The binder covers a mostly helical surface of a DUF7344 domain-containing protein from Halobacteria, where phenylalanines and leucines lie among aspartates, arginines and a histidine, with loops alongside. It is an 83-residue minibinder that meets this surface with three helices.

Target sequence: MTSRSPPERDPIEFVRAAFDWLDEDDAPDASAETLDDAFALLADQRRRLLLSVLHTYGEELTLPDAAEEVAIRETGHNVADIPAEQVQKVYLSLYHDHLPRLVDAGLLEYDQERDLVTPNGLS

Starting binder: SIVYTDAEINLVELFDIVLMLLFRRIKKKGLPEEERRKAGFKSLMPILETFVRIAKKKGIDKYKLAPLVANAIEKQTKKLMAN

Computed backbone of the complex, before any changes:
Amino acid sequence: MTSRSPPERDPIEFVRAAFDWLDEDDAPDASAETLDDAFALLADQRRRLLLSVLHTYGEELTLPDAAEEVAIRETGHNVADIPAEQVQKVYLSLYHDHLPRLVDAGLLEYDQERDLVTPNGLS
Amino acid sequence: SIVYTDAEINLVELFDIVLMLLFRRIKKKGLPEEERRKAGFKSLMPILETFVRIAKKKGIDKYKLAPLVANAIEKQTKKLMAN
Repeated sequence: MTSRSPPERDPIEFVRAAFDWLDEDDAPDASAETLDDAFALLADQRRRLLLSVLHTYGEELTLPDAAEEVAIRETGHNVADIPAEQVQKVYLSLYHDHLPRLVDAGLLEYDQERDLVTPNGLS
Repeated sequence: SIVYTDAEINLVELFDIVLMLLFRRIKKKGLPEEERRKAGFKSLMPILETFVRIAKKKGIDKYKLAPLVANAIEKQTKKLMAN
């Protein structure tokens, strides 16, 4: 299947054609289990936001700073308008739930002594 | 105007970030531009397959989302090709 030919200028039609191909009886039926695990891990919006924040800055952040940025993106408010209690709730969920899962999956690194979170592969 | 449900938006966002992570891994290899493009295209179909399977399980109409998926693919491909 060569659904994206060089003169093709309509990316929506490329996607629709790929969907049609994937629906055919003789299309591949094998599940990519590692992709299934990644999609399951990243189904949580807050985990996606944490990764997006770190990749946007391209550098390590303290976990409190990351929590602040996640809270900004979740609410759409400036940081001055976000209650401190909300940022703390985000921080606690990152620390206790999301960060351990992302570290175990190899997507982030956490230096607990420095309280620093890094996208995997920065060093 | 087209209104998307939370489930539809979440699925597109999920697709977008998975694509971003895989394309960043390809870009880190330091390959020449043509080889990056080929590797990105090769990795795209399994990601689309997983997207389609999840959409089916959730009862989501994937064709409704095609414009958003296309936008995500174009956005991430531009990042992959940039120096």

All structures and binding effects here are computed, so experiments might show something different. Each round makes one or more changes to the baseline, the best design so far.

## Round 1: T50V

Predicted binding by the T50V variant resembles that of the baseline. On binder helix 2, Thr50 rests against target Phe39. Valine, similar in shape but without the hydroxyl, keeps that contact and adds target Leu35. The extra packing brings no clear benefit, and Thr50 stays.

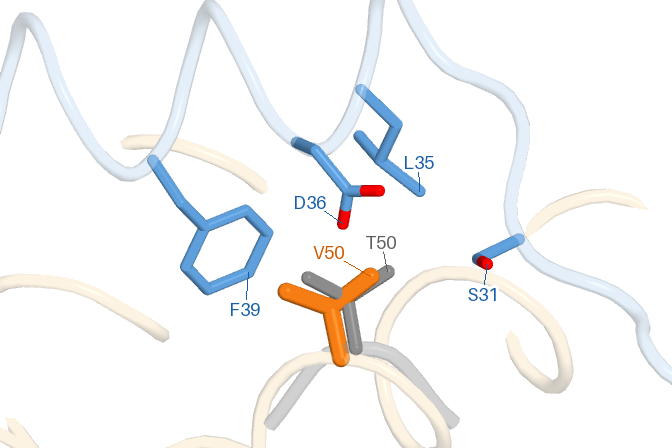
T50V, with the old side chain in gray, the new one in orange and target Ser31, Leu35, Asp36 and Phe39 in blue. Only one of the repeated predictions is pictured each time, with dashes for its possible hydrogen bonds; the text follows the consensus of the predictions, so the two can differ.

## Round 2: E49K

Computed against the baseline, E49K is positive for binding. Binder Glu49 touches only target Leu22. Lysine keeps this contact and reaches a target loop, forming a salt bridge with Asp25, hydrogen bonding to the Ala27 backbone and lying against Asp29. A positive charge probably suits this acidic loop better than a negative one. E49K is carried forward.

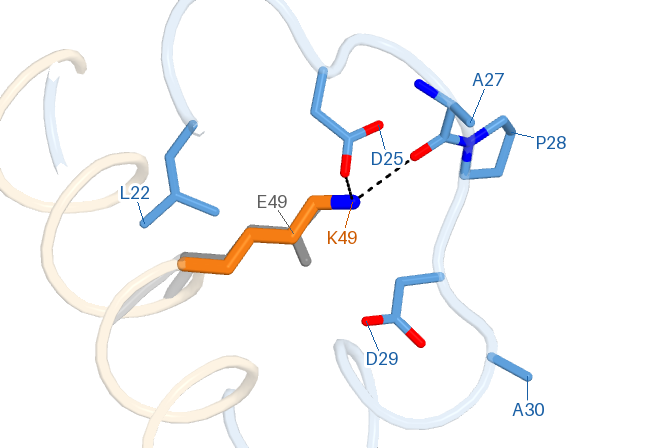
E49K beside target Leu22, Asp25, Ala27 and Asp29.

## Round 3: M20V

With M20V, predicted affinity falls far below the baseline. Met20 on binder helix 1 lies against target His55, which the short, branched valine scarcely reaches, and binder Leu14 also loses target Ala43. Methionine's length and flexibility seem to matter here, and it stays.

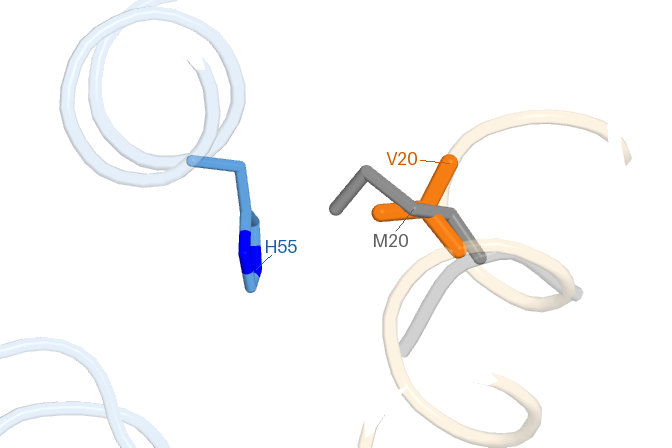
M20V next to target His55.

## Round 4: L14F/I54V

The L14F/I54V variant is expected to bind much less tightly than the baseline. Binder Leu14 sits among target Phe39, Leu42 and Ala43, and binder Ile54 also meets Phe39. The variant cannot be placed reliably on the target, so its contacts are unknown. The ring may crowd the site or valine may leave a gap, but neither can be singled out. Both changes are dropped.

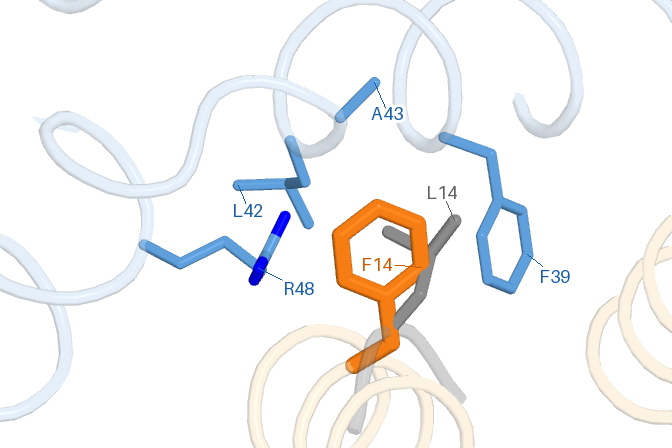
L14F among target Phe39, Leu42, Ala43 and Arg48.

## Round 5: F41G

Modelled affinity for F41G is compromised. Phe41 on binder helix 2 leans on target Arg4 and Phe14, whereas glycine makes no lasting contact. Losing the ring probably uncovers nonpolar surface, and glycine may also loosen the helix. A new contact between binder Leu21 and target Leu122 does not compensate, so Phe41 stays.

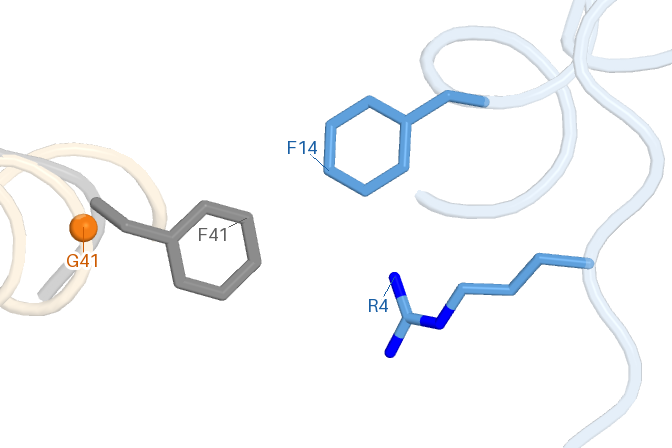
F41G with target Arg4 and Phe14.

## Round 6: L14T

Predicted binding by the L14T variant far surpasses that of the baseline. Threonine gives up leucine's contact with target Ala43 but keeps Phe39 and Leu42, and it hydrogen bonds to the target's Leu42 backbone and Arg48. Binder Leu11 and Phe15 now reach target Phe39, and binder Glu13 settles against Arg48. The hydrogen bonds could explain the gain, as could a smaller side chain that lets helix 1 sit closer. L14T joins the baseline.

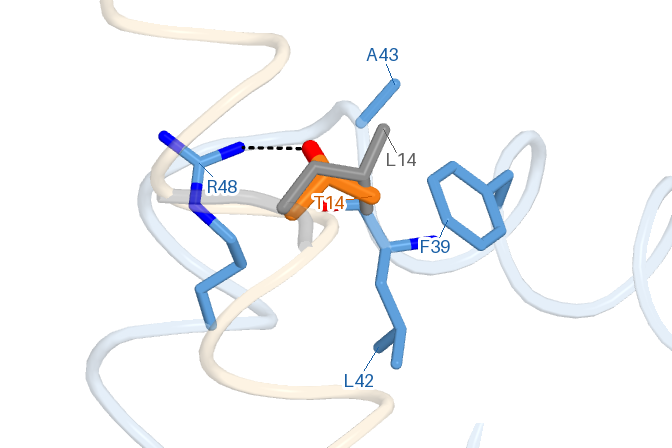
L14T among target Phe39, Leu42, Ala43 and Arg48.

## Round 7: E74S

The computed effect of E74S on binding is flat. Glu74 on binder helix 3 rests on target Pro11, which serine only grazes. That contact appears to contribute little, and the baseline is unchanged.

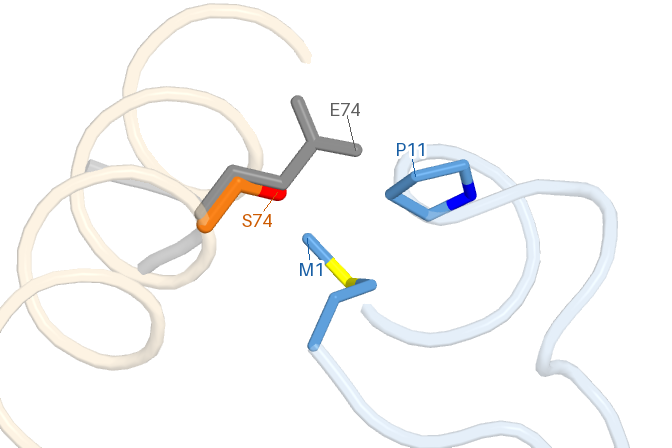
E74S near target Met1 and Pro11.

## Round 8: K62V

With K62V, predicted affinity is diminished. Lys62 on binder helix 3 lies against target Phe19 and forms a salt bridge with Asp23; valine keeps only the packing. Target Asp23 also loses its hydrogen bond from binder Tyr63 and pairs with binder Lys56 instead, while binder Lys49 and Val52 lose target Asp29 and Leu22, respectively. The cost may lie in this wider rearrangement. Lys62 stays.

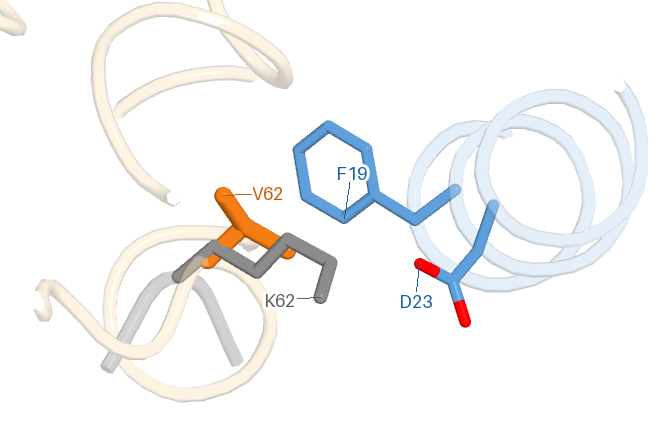
K62V beside target Phe19 and Asp23.

## Round 9: L21V/E74Q

The L21V/E74Q variant is expected to bind about as well as the baseline. Binder Leu21 contacts target His55 and Leu107, whereas valine only brushes Leu51 and Leu107. Binder Gln74 likewise keeps little of the contact with target Pro11. Binder Met20 gains target Leu51, perhaps offsetting some of the lost packing. Neither change is kept.

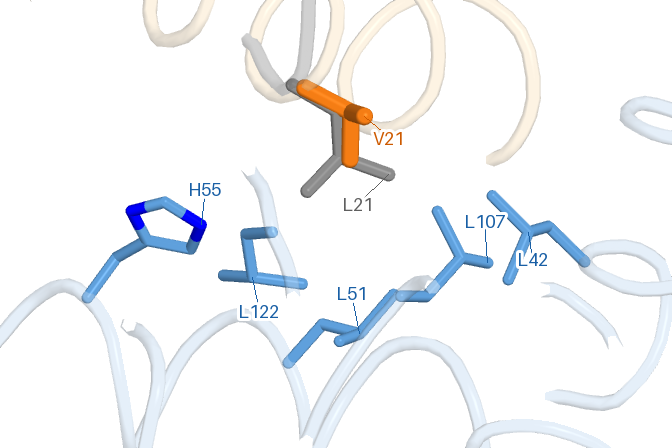
L21V near target Leu51, His55 and Leu107.

## Round 10: M20T/L21N

Modelled affinity for M20T/L21N is severely compromised. Binder Thr20 still meets target His55, but Asn21 has only a faint hold on His55 and Leu107. Hydrogen bonds from binder Thr14 to target Arg48 and from binder Arg24 to His55 also disappear. Small polar residues probably cover this patch poorly, though their separate effects are unknown. Both changes are discarded.

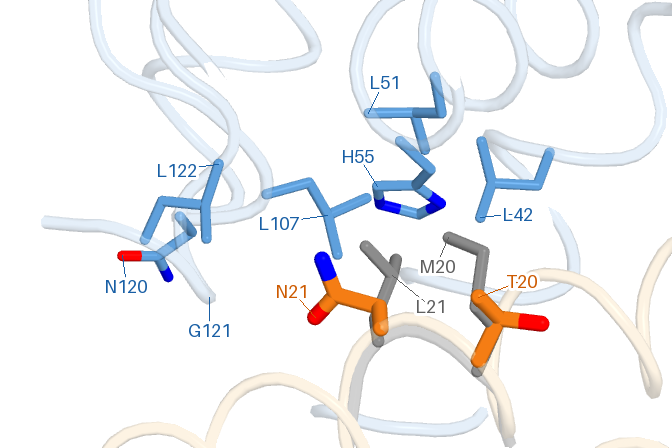
M20T/L21N with target Leu51, His55, Leu107, Asn120 and Gly121.

## Round 11: R53H/I73D

Predicted binding by the R53H/I73D variant trails that of the baseline. Binder Arg53 forms a salt bridge with target Asp36, while the shorter histidine finds no stable partner. Binder Ile73 hardly meets target Val15, and aspartate there pairs with target Arg4. The new bridge may not repay the old one, but binder Ile17 and Ala66 also lose packing, so the cause is unresolved. The baseline stands.

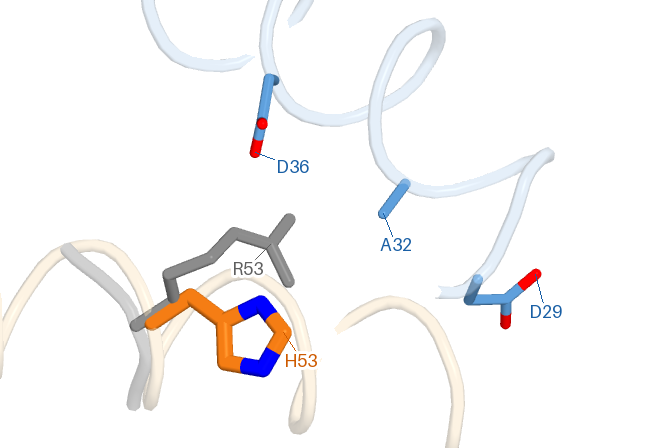
R53H near target Asp29, Ala32 and Asp36.

## Round 12: N10E

Computed against the baseline, N10E is neutral for binding. Binder Asn10 hydrogen bonds to target Arg48. Glutamate rests against target Ala43 instead, a reminder that nearby opposite charges need not pair. Asn10 stays.

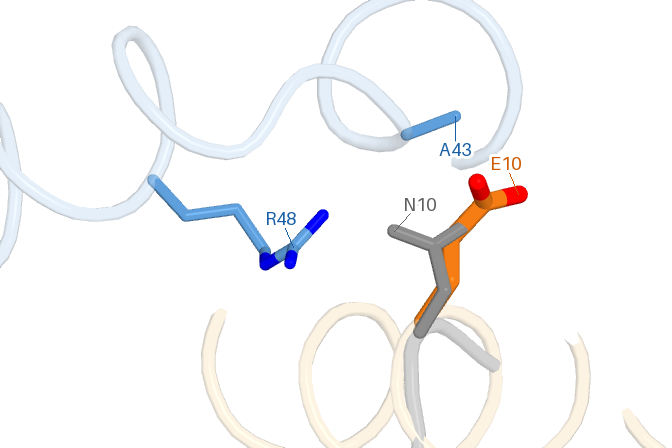
N10E with target Ala43 and Arg48.

## Round 13: P46Q

With P46Q, predicted affinity is retained. On binder helix 2, proline and glutamine alike only skim target Asp29, Ser31 and Leu35, which suggests a peripheral position. The change is not adopted.

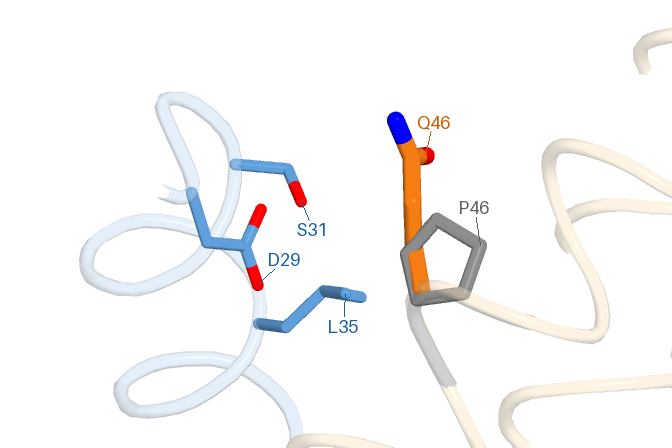
P46Q near target Asp29, Ser31 and Leu35.

## Round 14: R24Y/R25N

The R24Y/R25N variant is expected to bind more tightly than the baseline. Binder Tyr24 loses arginine's hydrogen bond to target His55 but spreads its ring across His55, Asn120 and Gly121. Binder Asn25 trades packing against target Leu122 for a hydrogen bond to its backbone and contact with Gly121.

Binder Met20 and Leu21 also gain target Leu51, although binder Ile17 loses Leu42 and Ser52. The pair seems to fit helix 1 more closely to the target's C-terminal loop, and both changes are carried forward with the credit undivided.

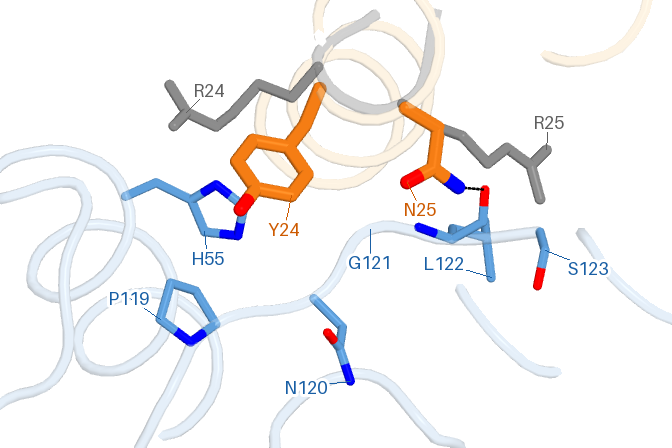
R24Y/R25N beside target His55, Asn120, Gly121 and Leu122.

## Round 15: T14V

Predicted binding by the T14V variant is close to that of the baseline. Valine lacks threonine's hydrogen bonds but fits against target Phe39, Leu42 and Arg48. This suggests that the gain in round 6 owes more to compact shape than to the hydroxyl. Binder Thr14 stays.

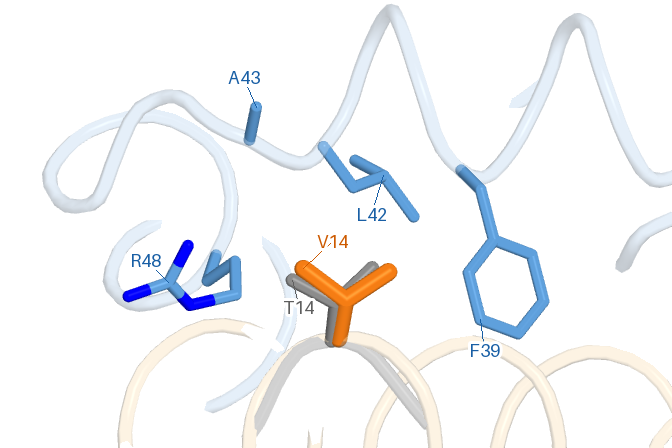
T14V among target Phe39, Leu42, Ala43 and Arg48.

## Round 16: Y24F/P46Q

The computed outcome of Y24F/P46Q is flat for binding. Like tyrosine, binder Phe24 covers target His55, Asn120 and Gly121, while binder Gln46 remains at the margin. Since P46Q alone is neutral, the tyrosine hydroxyl appears dispensable. Neither change is kept.

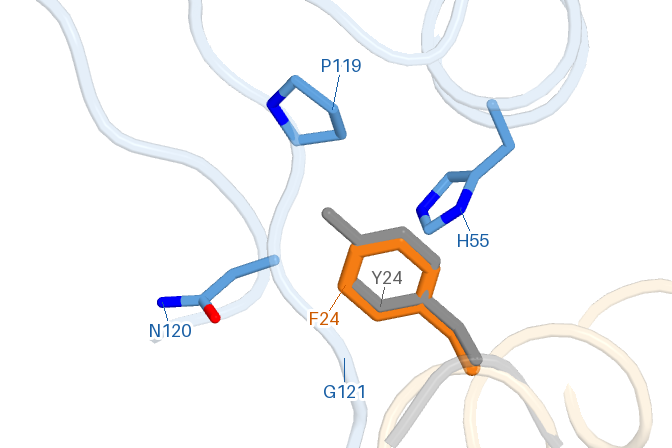
Y24F beside target His55, Pro119, Asn120 and Gly121.

## Round 17: P46S/K62P

With P46S/K62P, predicted affinity holds at about the baseline level. Binder Ser46 touches the target as lightly as proline does. Binder Pro62 keeps target Phe19 but loses the bridge to Asp23, which again pairs with binder Lys56. That makes the Lys62 bridge look replaceable, and the contacts do not clearly explain why valine fares worse in round 8. The baseline is unchanged.

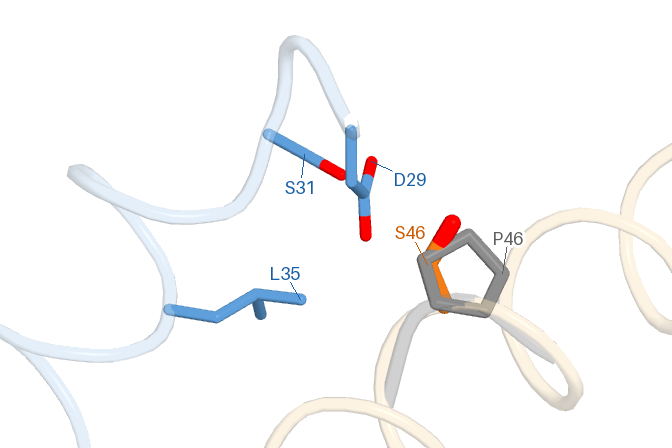
P46S near target Asp29, Ser31 and Leu35.

## Round 18: L48I

The L48I variant is expected to bind about as tightly as the baseline. Binder Leu48 only grazes target Ala18, Phe19 and Leu22, and isoleucine sits more firmly against them. As in round 1, added contact need not mean a better design. Leu48 stays.

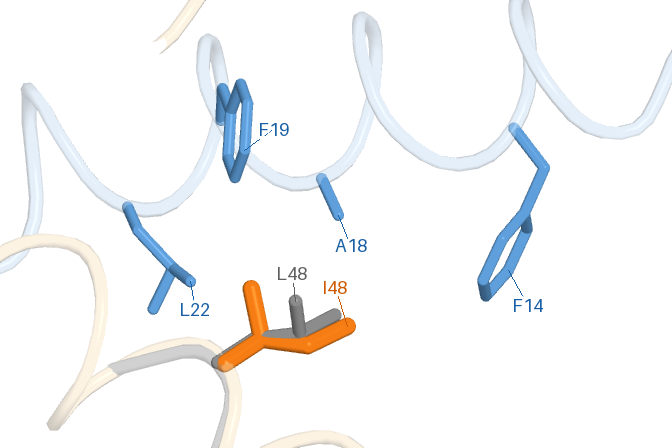
L48I with target Phe14, Ala18, Phe19 and Leu22.

## Round 19: I47L

Modelled affinity for I47L is essentially unaltered. Either isomer on binder helix 2 lies against target Phe39, so the exact branching seems unimportant. Ile47 stays.

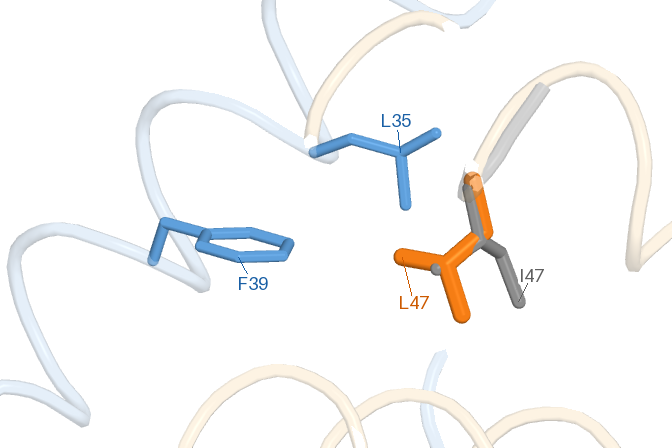
I47L beside target Leu35 and Phe39.

## The resulting design

The best design overall carries L14T/R24Y/R25N/E49K. It is predicted to bind far better than the start, with a confidently modelled interface.

Final binder: SIVYTDAEINLVETFDIVLMLLFYNIKKKGLPEEERRKAGFKSLMPILKTFVRIAKKKGIDKYKLAPLVANAIEKQTKKLMAN

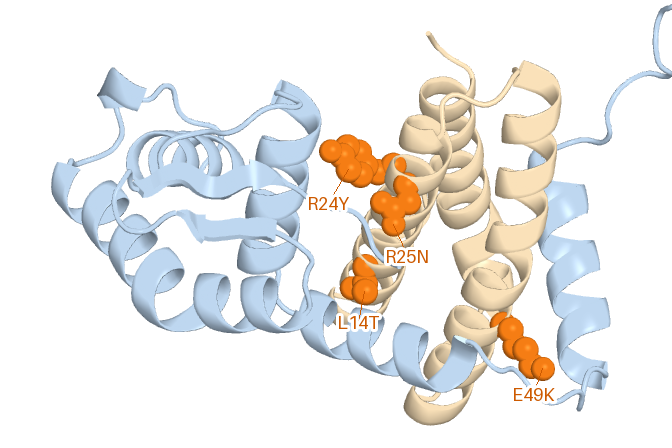
The final complex, with the target in pale blue, the binder in pale orange and the side chains that differ from the start as orange spheres.

## What this target wants

The predictions favor a broad nonpolar face with polar partners around it. Binder Leu11, Phe15, Val18, Ile47, Thr50 and Ile54 gather around target Phe39, while binder Phe51, Val52 and Tyr63 cover target Phe19. Binder position 14 does best with a compact threonine or valine, position 20 with a long methionine against target His55, and position 41 with its ring against target Phe14.

Toward the target's C-terminal loop, the favored combination is an aromatic residue at binder position 24 with asparagine at 25. Toward its aspartates, the predictions favor lysine at 49 and, less certainly, arginine at 53. Binder positions 10, 46 and 74 tolerate the replacements tried.

The choices to avoid are leucine and probably other bulky residues at binder position 14, valine at 20 or 62, small polar residues at 20 and 21 together, glycine at 41, and a negative charge at 49, where the binder faces the target's acidic loop.